Client: Which surface of the target does this nanobody cover? The target is a DUF2384 domain-containing protein from Rhizobiaceae.

Target sequence: MRTSANMPIRQRLEVASHGQIHSYNGTTVLELTKLGFSVEELHRFVAPRRTLARRIANGEPLTIGENDGALRVARVMKLAERVFGDIGRAQKWLRKPNRGMQGIVPIDLLEAESGAVLVEQALHQIDHGIYV

Starting binder: QVQLQESGGGLVQAGGSLRLSCAVSGSGGRLLMVGWYRQAPGKQREFVASIYSDGSISYRDSVKGRFTISRDNAKNTVYLQMNSLKPEDTAVYYCNAIFYDEDEDEDLREYWGQGTQVTVSS

A model of the two together, with the target as the first chain:
Amino acid sequence: MRTSANMPIRQRLEVASHGQIHSYNGTTVLELTKLGFSVEELHRFVAPRRTLARRIANGEPLTIGENDGALRVARVMKLAERVFGDIGRAQKWLRKPNRGMQGIVPIDLLEAESGAVLVEQALHQIDHGIYV
Amino acid sequence: QVQLQESGGGLVQAGGSLRLSCAVSGSGGRLLMVGWYRQAPGKQREFVASIYSDGSISYRDSVKGRFTISRDNAKNTVYLQMNSLKPEDTAVYYCNAIFYDEDEDEDLREYWGQGTQVTVSS
Repeated sequence: MRTSANMPIRQRLEVASHGQIHSYNGTTVLELTKLGFSVEELHRFVAPRRTLARRIANGEPLTIGENDGALRVARVMKLAERVFGDIGRAQKWLRKPNRGMQGIVPIDLLEAESGAVLVEQALHQIDHGIYV
Repeated sequence: QVQLQESGGGLVQAGGSLRLSCAVSGSGGRLLMVGWYRQAPGKQREFVASIYSDGSISYRDSVKGRFTISRDNAKNTVYLQMNSLKPEDTAVYYCNAIFYDEDEDEDLREYWGQGTQVTVSS
């Protein structure tokens, strides 16, 4: 029998981290609305409109890229909630043009991982800059 | 056109109970989820409970064990039984529903009720 060392590194990380990597499927992706996102906003971050609707209606698994989009949004929003103390304030911050980002609206950066990192950096600066 | 009609709100003493109802009418496709949110004055709206078409249920941690969501498919109605009410539960409670529109668009449609006031006095 082959050992786990022969599996692709991503697959080995999922096996080794059992229960540490959160994964969404069509049924659970609606949990993002508990973080203050509308259903219509999910198609920006997760999957195109018809595809997302079908995945949710039929409980279909998300693709790796779709799941990465859902996890990205959840990750950034959970950090924002911690920084601002509640979902509503976090959502308001995400939707306002940000002077430190040259007027970019932070939520618009969440469509890609590189943008999400910039938003997280800004949130960490708020969290630490207030105290520095 | 889908309409959500909430009922059952009111004034109750702390420790008391209320049962909210959300009657879902109209045709918007396949009903995927019905949920309850609440909003206290000066606060942001927050999730309370949801029930999915497959019967799975989710609650806000602060209401677990006190609130129960249920569905009567024959009446197309979702209930929120609220027991052991606390002054902190005072809010306007909103019903929320998500449908899958299987028609040409194959899209998700989200609907909200107008809200019902729950007031818990100490």

Consultant: A mostly helical face with both hydrophobic and charged side chains. Every structure and binding change here is computed, not measured. Numbering runs sequentially along each chain, without an antibody scheme, and all mutations are in the binder.

Client: In CDR3, Leu108 rests on target Val39 and Ala53. Would leucine 108 to isoleucine hurt the binder's grip?

Consultant: No, it should improve it. Ile108 also reaches target Ile56, perhaps fitting this hydrophobic patch more closely, and binder Glu106 gains a salt bridge to target Arg54. This becomes the current lead.

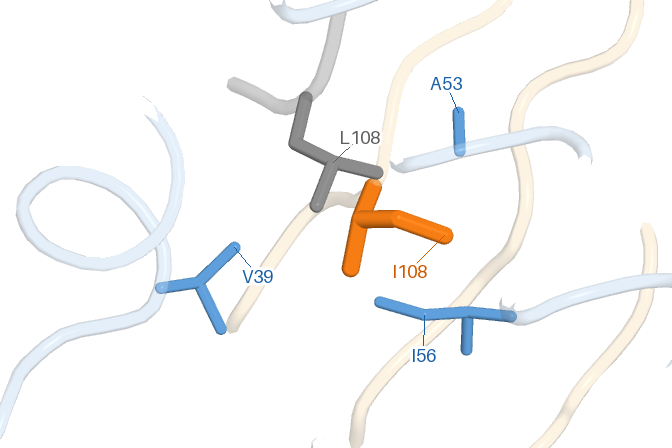
Leucine 108 to isoleucine beside target Val39, Ala53 and Ile56, with the old side chain gray, the new orange and target residues blue. The close-ups each come from a single predicted structure, whose polar contacts are dashed; the text goes by what most predictions agree on, which may be fewer bonds.

Client: Tyr100, also in CDR3, lies against target Ala53 and Ala57. Does tyrosine 100 to phenylalanine bind less well than the current lead?

Consultant: No, about as well in the predictions, so the lead stays. Phe100 covers both alanines, suggesting the hydroxyl is dispensable.

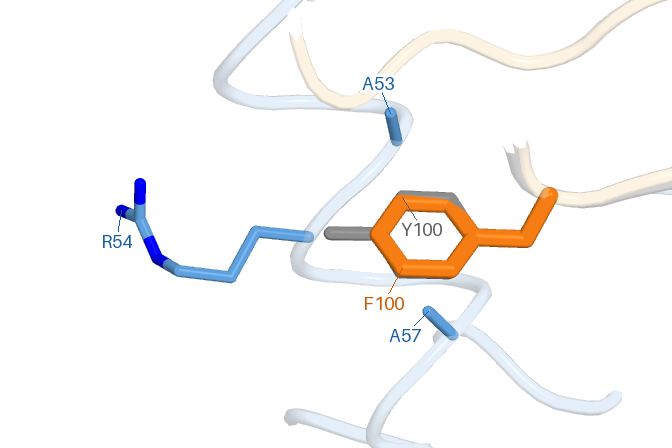
Tyrosine 100 to phenylalanine, with target Ala53, Arg54 and Ala57.

Client: Any benefit from combining tyrosine 52 to aspartate, aspartate 105 to threonine and isoleucine 108 to leucine? In CDR2, Tyr52 touches target Leu30 and hydrogen-bonds to Glu31. Asp105 grazes target Arg50, and Ile108 sits on the hydrophobic patch.

Consultant: Yes, a predicted benefit, and all three carry forward. Asp52 forms a salt bridge with target Lys34, despite nearing the like-charged Glu31. Thr105 still only grazes Arg50, while Leu108 keeps the patch contacts and adds target Leu52. Charge pairing and fuller packing may both help, but neither can take sole credit.

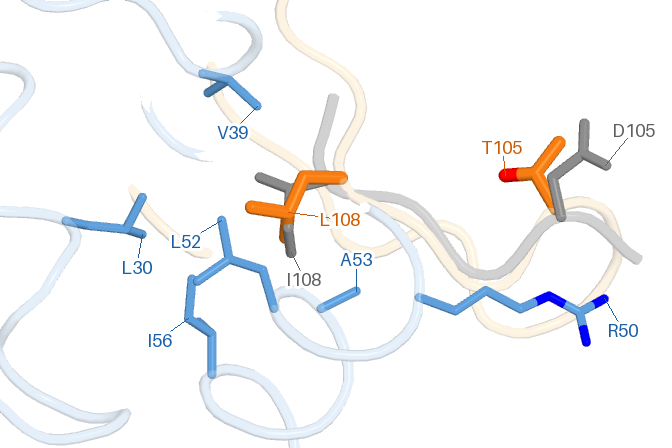
Isoleucine 108 to leucine and aspartate 105 to threonine, with target Val39, Arg50, Leu52, Ala53 and Ile56.

Client: True or false: tyrosine 100 to isoleucine, over target Ala53 and Ala57, would cost some binding.

Consultant: False; predicted binding is retained, and the lead is unchanged. Ile100 touches both alanines, so a nonpolar surface apparently serves without a ring.

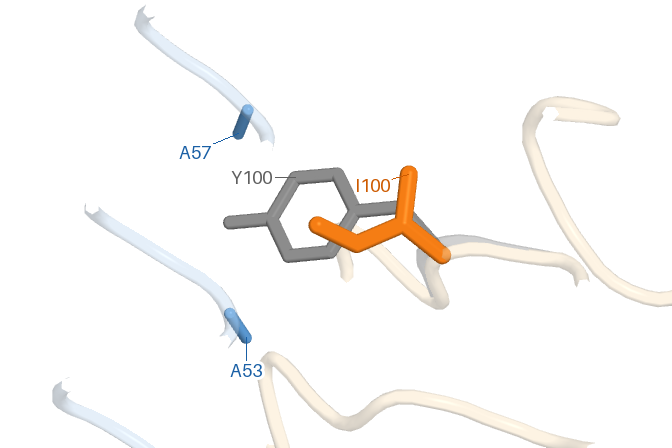
Tyrosine 100 to isoleucine, with target Ala53 and Ala57.

Client: Arg30 in CDR1 just brushes target Ala57. Would arginine 30 to tryptophan loosen the grip?

Consultant: Yes, predicted binding weakens sharply. Trp30 finds no lasting contact, and the binder shifts position. The bulky ring may suit this edge poorly, though arginine's slight contact doesn't explain so large a loss.

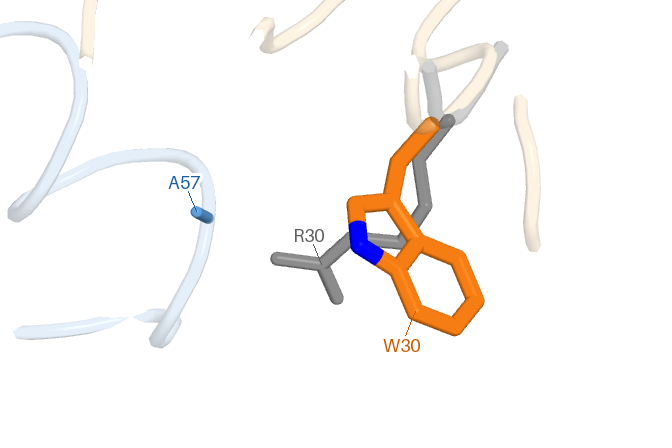
Arginine 30 to tryptophan, with target Ala57.

Client: Leu108 touches target Val39, Leu52, Ala53 and Ile56. Does leucine 108 to glutamine bind less well?

Consultant: Yes, far less well by prediction, and no reliable bound arrangement emerges. Burying a polar amide among hydrophobic side chains is probably costly.

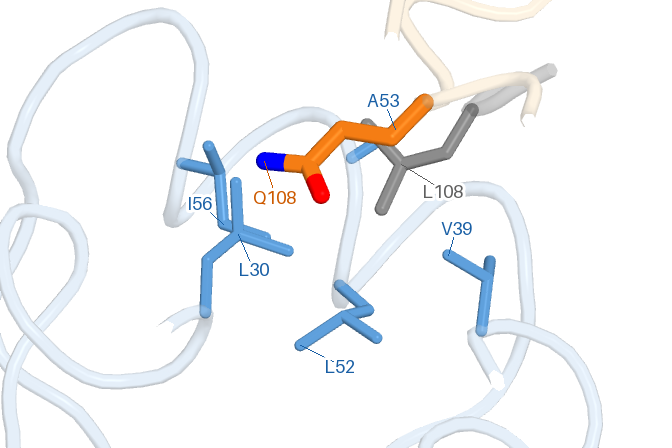
Leucine 108 to glutamine, overlaid on the lead's pose, with target Val39, Leu52, Ala53 and Ile56.

Client: Any gain from serine 58 to glutamate, tyrosine 100 to serine and aspartate 107 to glutamate together? Ser58 in CDR2 hydrogen-bonds to target Lys34, Tyr100 covers the alanines, and Asp107 in CDR3 forms a salt bridge with target Arg49.

Consultant: None. The set is a large predicted liability, leaving the binder's placement uncertain. Stripping cover from the alanines or crowding Lys34 could be responsible, but this mutant can't separate the causes.

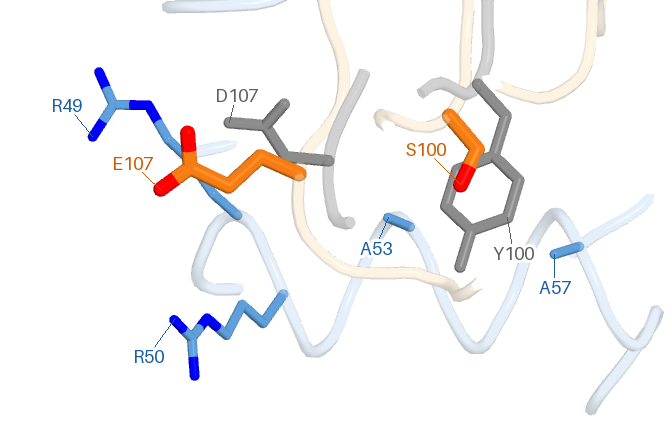
Aspartate 107 to glutamate and tyrosine 100 to serine, with target Arg49, Arg50, Ala53 and Ala57.

Client: True or false: leucine 108 to phenylalanine, on the patch around target Val39, would sacrifice some binding.

Consultant: True, the model has it losing binding. Phe108 touches the same residues, but binder Glu110 comes away from Val39. The rigid ring may be too bulky for the space.

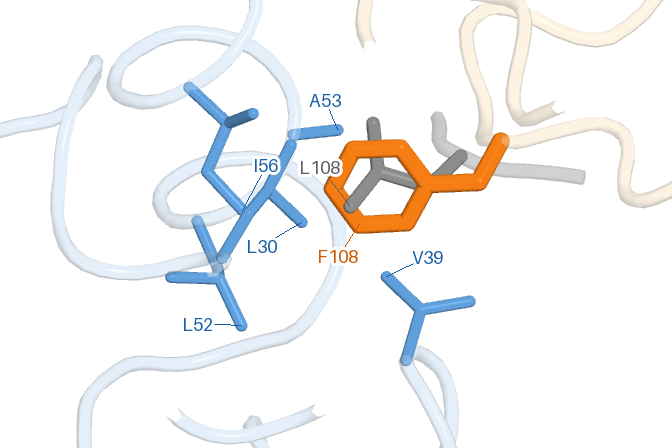
Leucine 108 to phenylalanine, with target Val39, Leu52, Ala53 and Ile56.

Client: Would methionine 33 to isoleucine, isoleucine 57 to lysine and glutamate 106 to glycine hurt the grip? Met33 in CDR1 lies against target Leu30 and Lys34, Ile57 in CDR2 has no regular partner, and Glu106 now forms a salt bridge with target Arg50.

Consultant: Yes, they are expected to weaken it. Ile33 only skims Leu30, Lys57 also finds no partner, and Gly106 keeps only faint contacts. Lost packing, lost charge pairing or a floppier loop could each contribute.

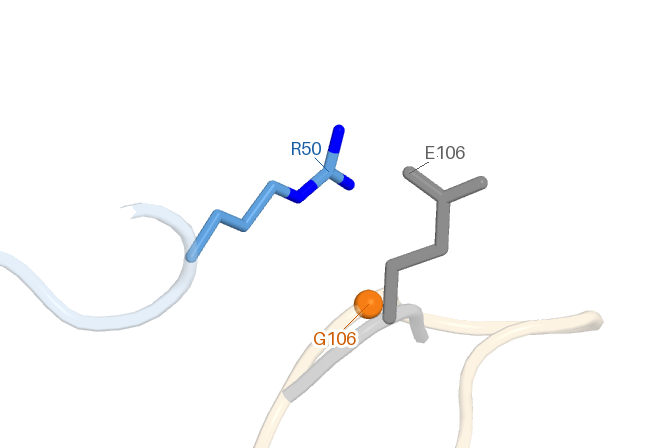
Glutamate 106 to glycine, with target Arg50.

Client: With leucine 108 to arginine, on the target's hydrophobic patch, does the mutant bind less well than the current lead?

Consultant: Yes, it is predicted to bind much less well, with no dependable position on the target. As with glutamine, the likely trouble is burying a group that prefers water, here a charged one.

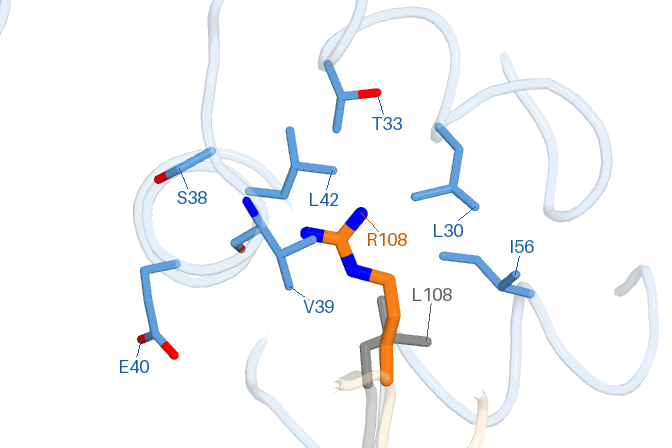
Leucine 108 to arginine, overlaid on the lead's pose, with target Leu30, Val39 and Ile56 among the residues drawn.

Client: Ile98 in CDR3 leans on target Val39. Any benefit from isoleucine 98 to threonine?

Consultant: None; it's a computed liability. Thr98 hardly reaches Val39. Being smaller and more polar, it probably covers the valine less effectively.

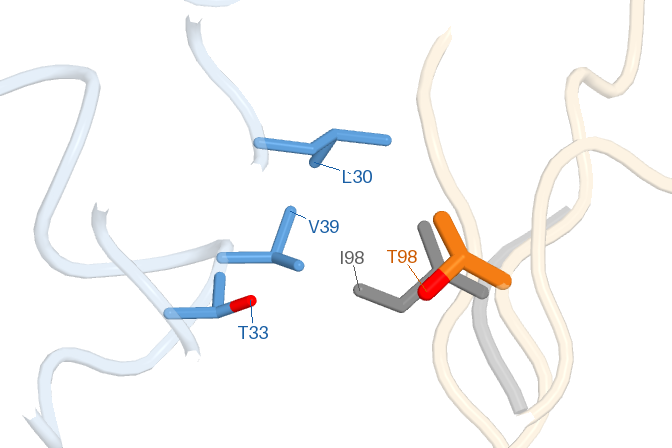
Isoleucine 98 to threonine, with target Leu30, Thr33 and Val39.

Client: True or false: serine 58 to tryptophan, glutamate 106 to isoleucine and glutamate 110 to phenylalanine would cost binding. Ser58 bonds to target Lys34, Glu106 pairs with Arg50, and Glu110 in CDR3 touches target Val39 and hydrogen-bonds to its backbone.

Consultant: True, much of the predicted binding is lost, and the complex can't be modelled with confidence. Swapping three polar partners for bulky hydrophobic groups plausibly explains it, though no single mutation can be blamed.

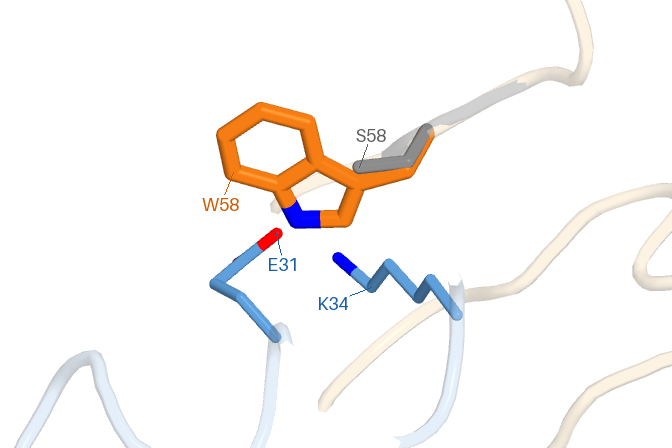
Serine 58 to tryptophan, overlaid on the lead's pose, with target Glu31 and Lys34.

Client: Asp52 pairs with target Lys34 but sits near the target's acidic Glu31. Would aspartate 52 to serine hurt the grip?

Consultant: Yes, modelled binding weakens. Ser52 makes no consistent contact, binder Met33 leaves Lys34, and framework Tyr37 loses its hydrogen bond to the backbone of target Thr33. Attraction to the lysine seems to outweigh repulsion from the glutamate.

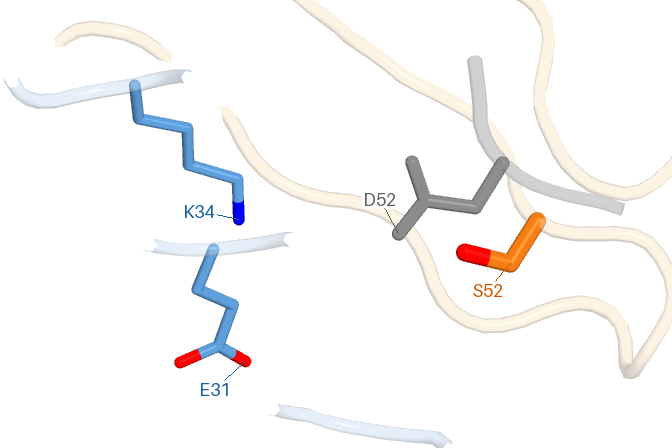
Aspartate 52 to serine, with target Glu31 and Lys34.

Client: Does aspartate 107 to glutamate alone bind less well? Asp107 has that salt bridge to target Arg49.

Consultant: No, it is predicted to bind better and becomes the current lead. Glu107 still lies against Arg49, yet the salt bridge goes, as does Glu106's with target Arg50. In CDR1, Arg30 gains a hydrogen bond to target Asn58 and Leu32 meets target Ala57. Weaker mutants show those gains too, so the contacts don't explain the improvement. It does suggest that the earlier triple mutant carrying Glu107 suffered from Glu58, Ser100 or both.

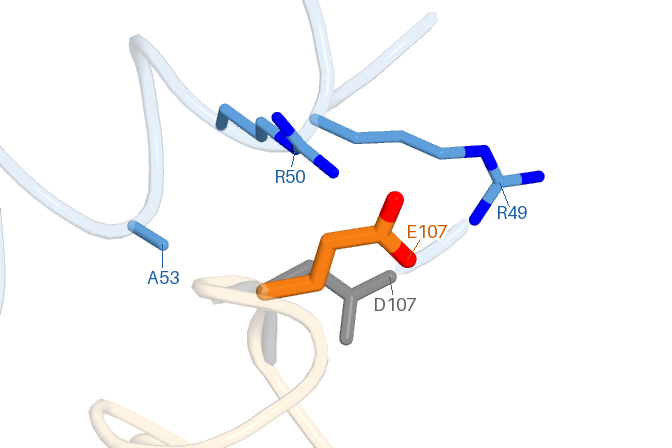
Aspartate 107 to glutamate, with target Arg49, Arg50 and Ala53.

Client: Leu108 now touches target Val39, Leu52 and Ala53. Any benefit from leucine 108 to methionine?

Consultant: No predicted benefit, no harm, so leucine stays. Met108 keeps those contacts and adds target Ile56. Its flexible, nonpolar chain presumably adapts to the patch.

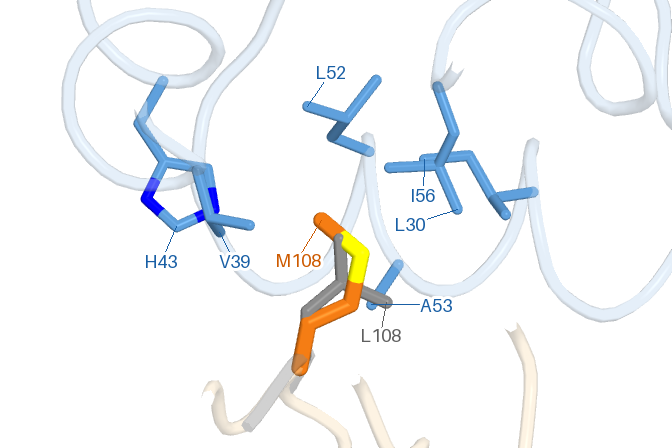
Leucine 108 to methionine, with target Val39, Leu52, Ala53 and Ile56.

Client: Which design comes out best overall?

Consultant: The one carrying tyrosine 52 to aspartate, aspartate 105 to threonine and aspartate 107 to glutamate. It is predicted to bind far better than the start, with moderate confidence in its interface.

Its sequence: QVQLQESGGGLVQAGGSLRLSCAVSGSGGRLLMVGWYRQAPGKQREFVASIDSDGSISYRDSVKGRFTISRDNAKNTVYLQMNSLKPEDTAVYYCNAIFYDEDETEELREYWGQGTQVTVSS

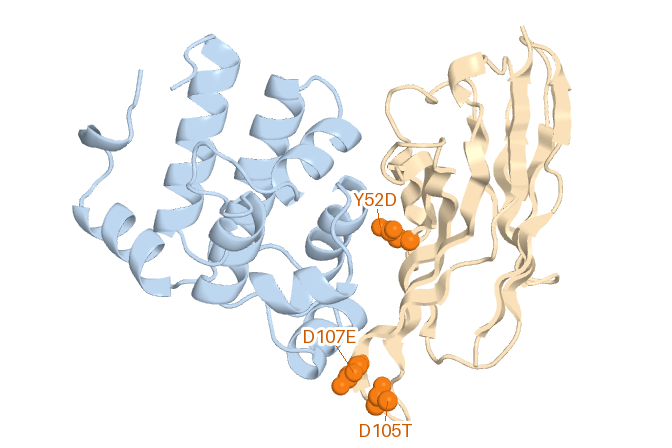
The whole final complex, target pale blue and binder pale orange, with side chains that differ from the start as orange spheres.

Client: So what does this target want from a binder?

Consultant: The predictions favor nonpolar, ring-free side chains on the patch around target Val39: leucine, isoleucine or methionine at binder position 108, and isoleucine at 98. Over target Ala53 and Ala57, position 100 accepts tyrosine, phenylalanine or isoleucine.

Around that core, they favor mostly polar partners. Near target Lys34, binder Asp52 beats serine, although its salt bridge is absent from the final model, where binder Ser50 and Ser58 hydrogen-bond to the lysine. Binder Glu107 suits target Arg49, and Arg30 suits the edge at target Ala57 and Asn58.

They argue against glutamine, arginine or phenylalanine at 108, threonine at 98 and tryptophan at 30. Replacing binder Met33, Ser58, Glu106 or Glu110 also looks risky, though that evidence comes only from combined mutations.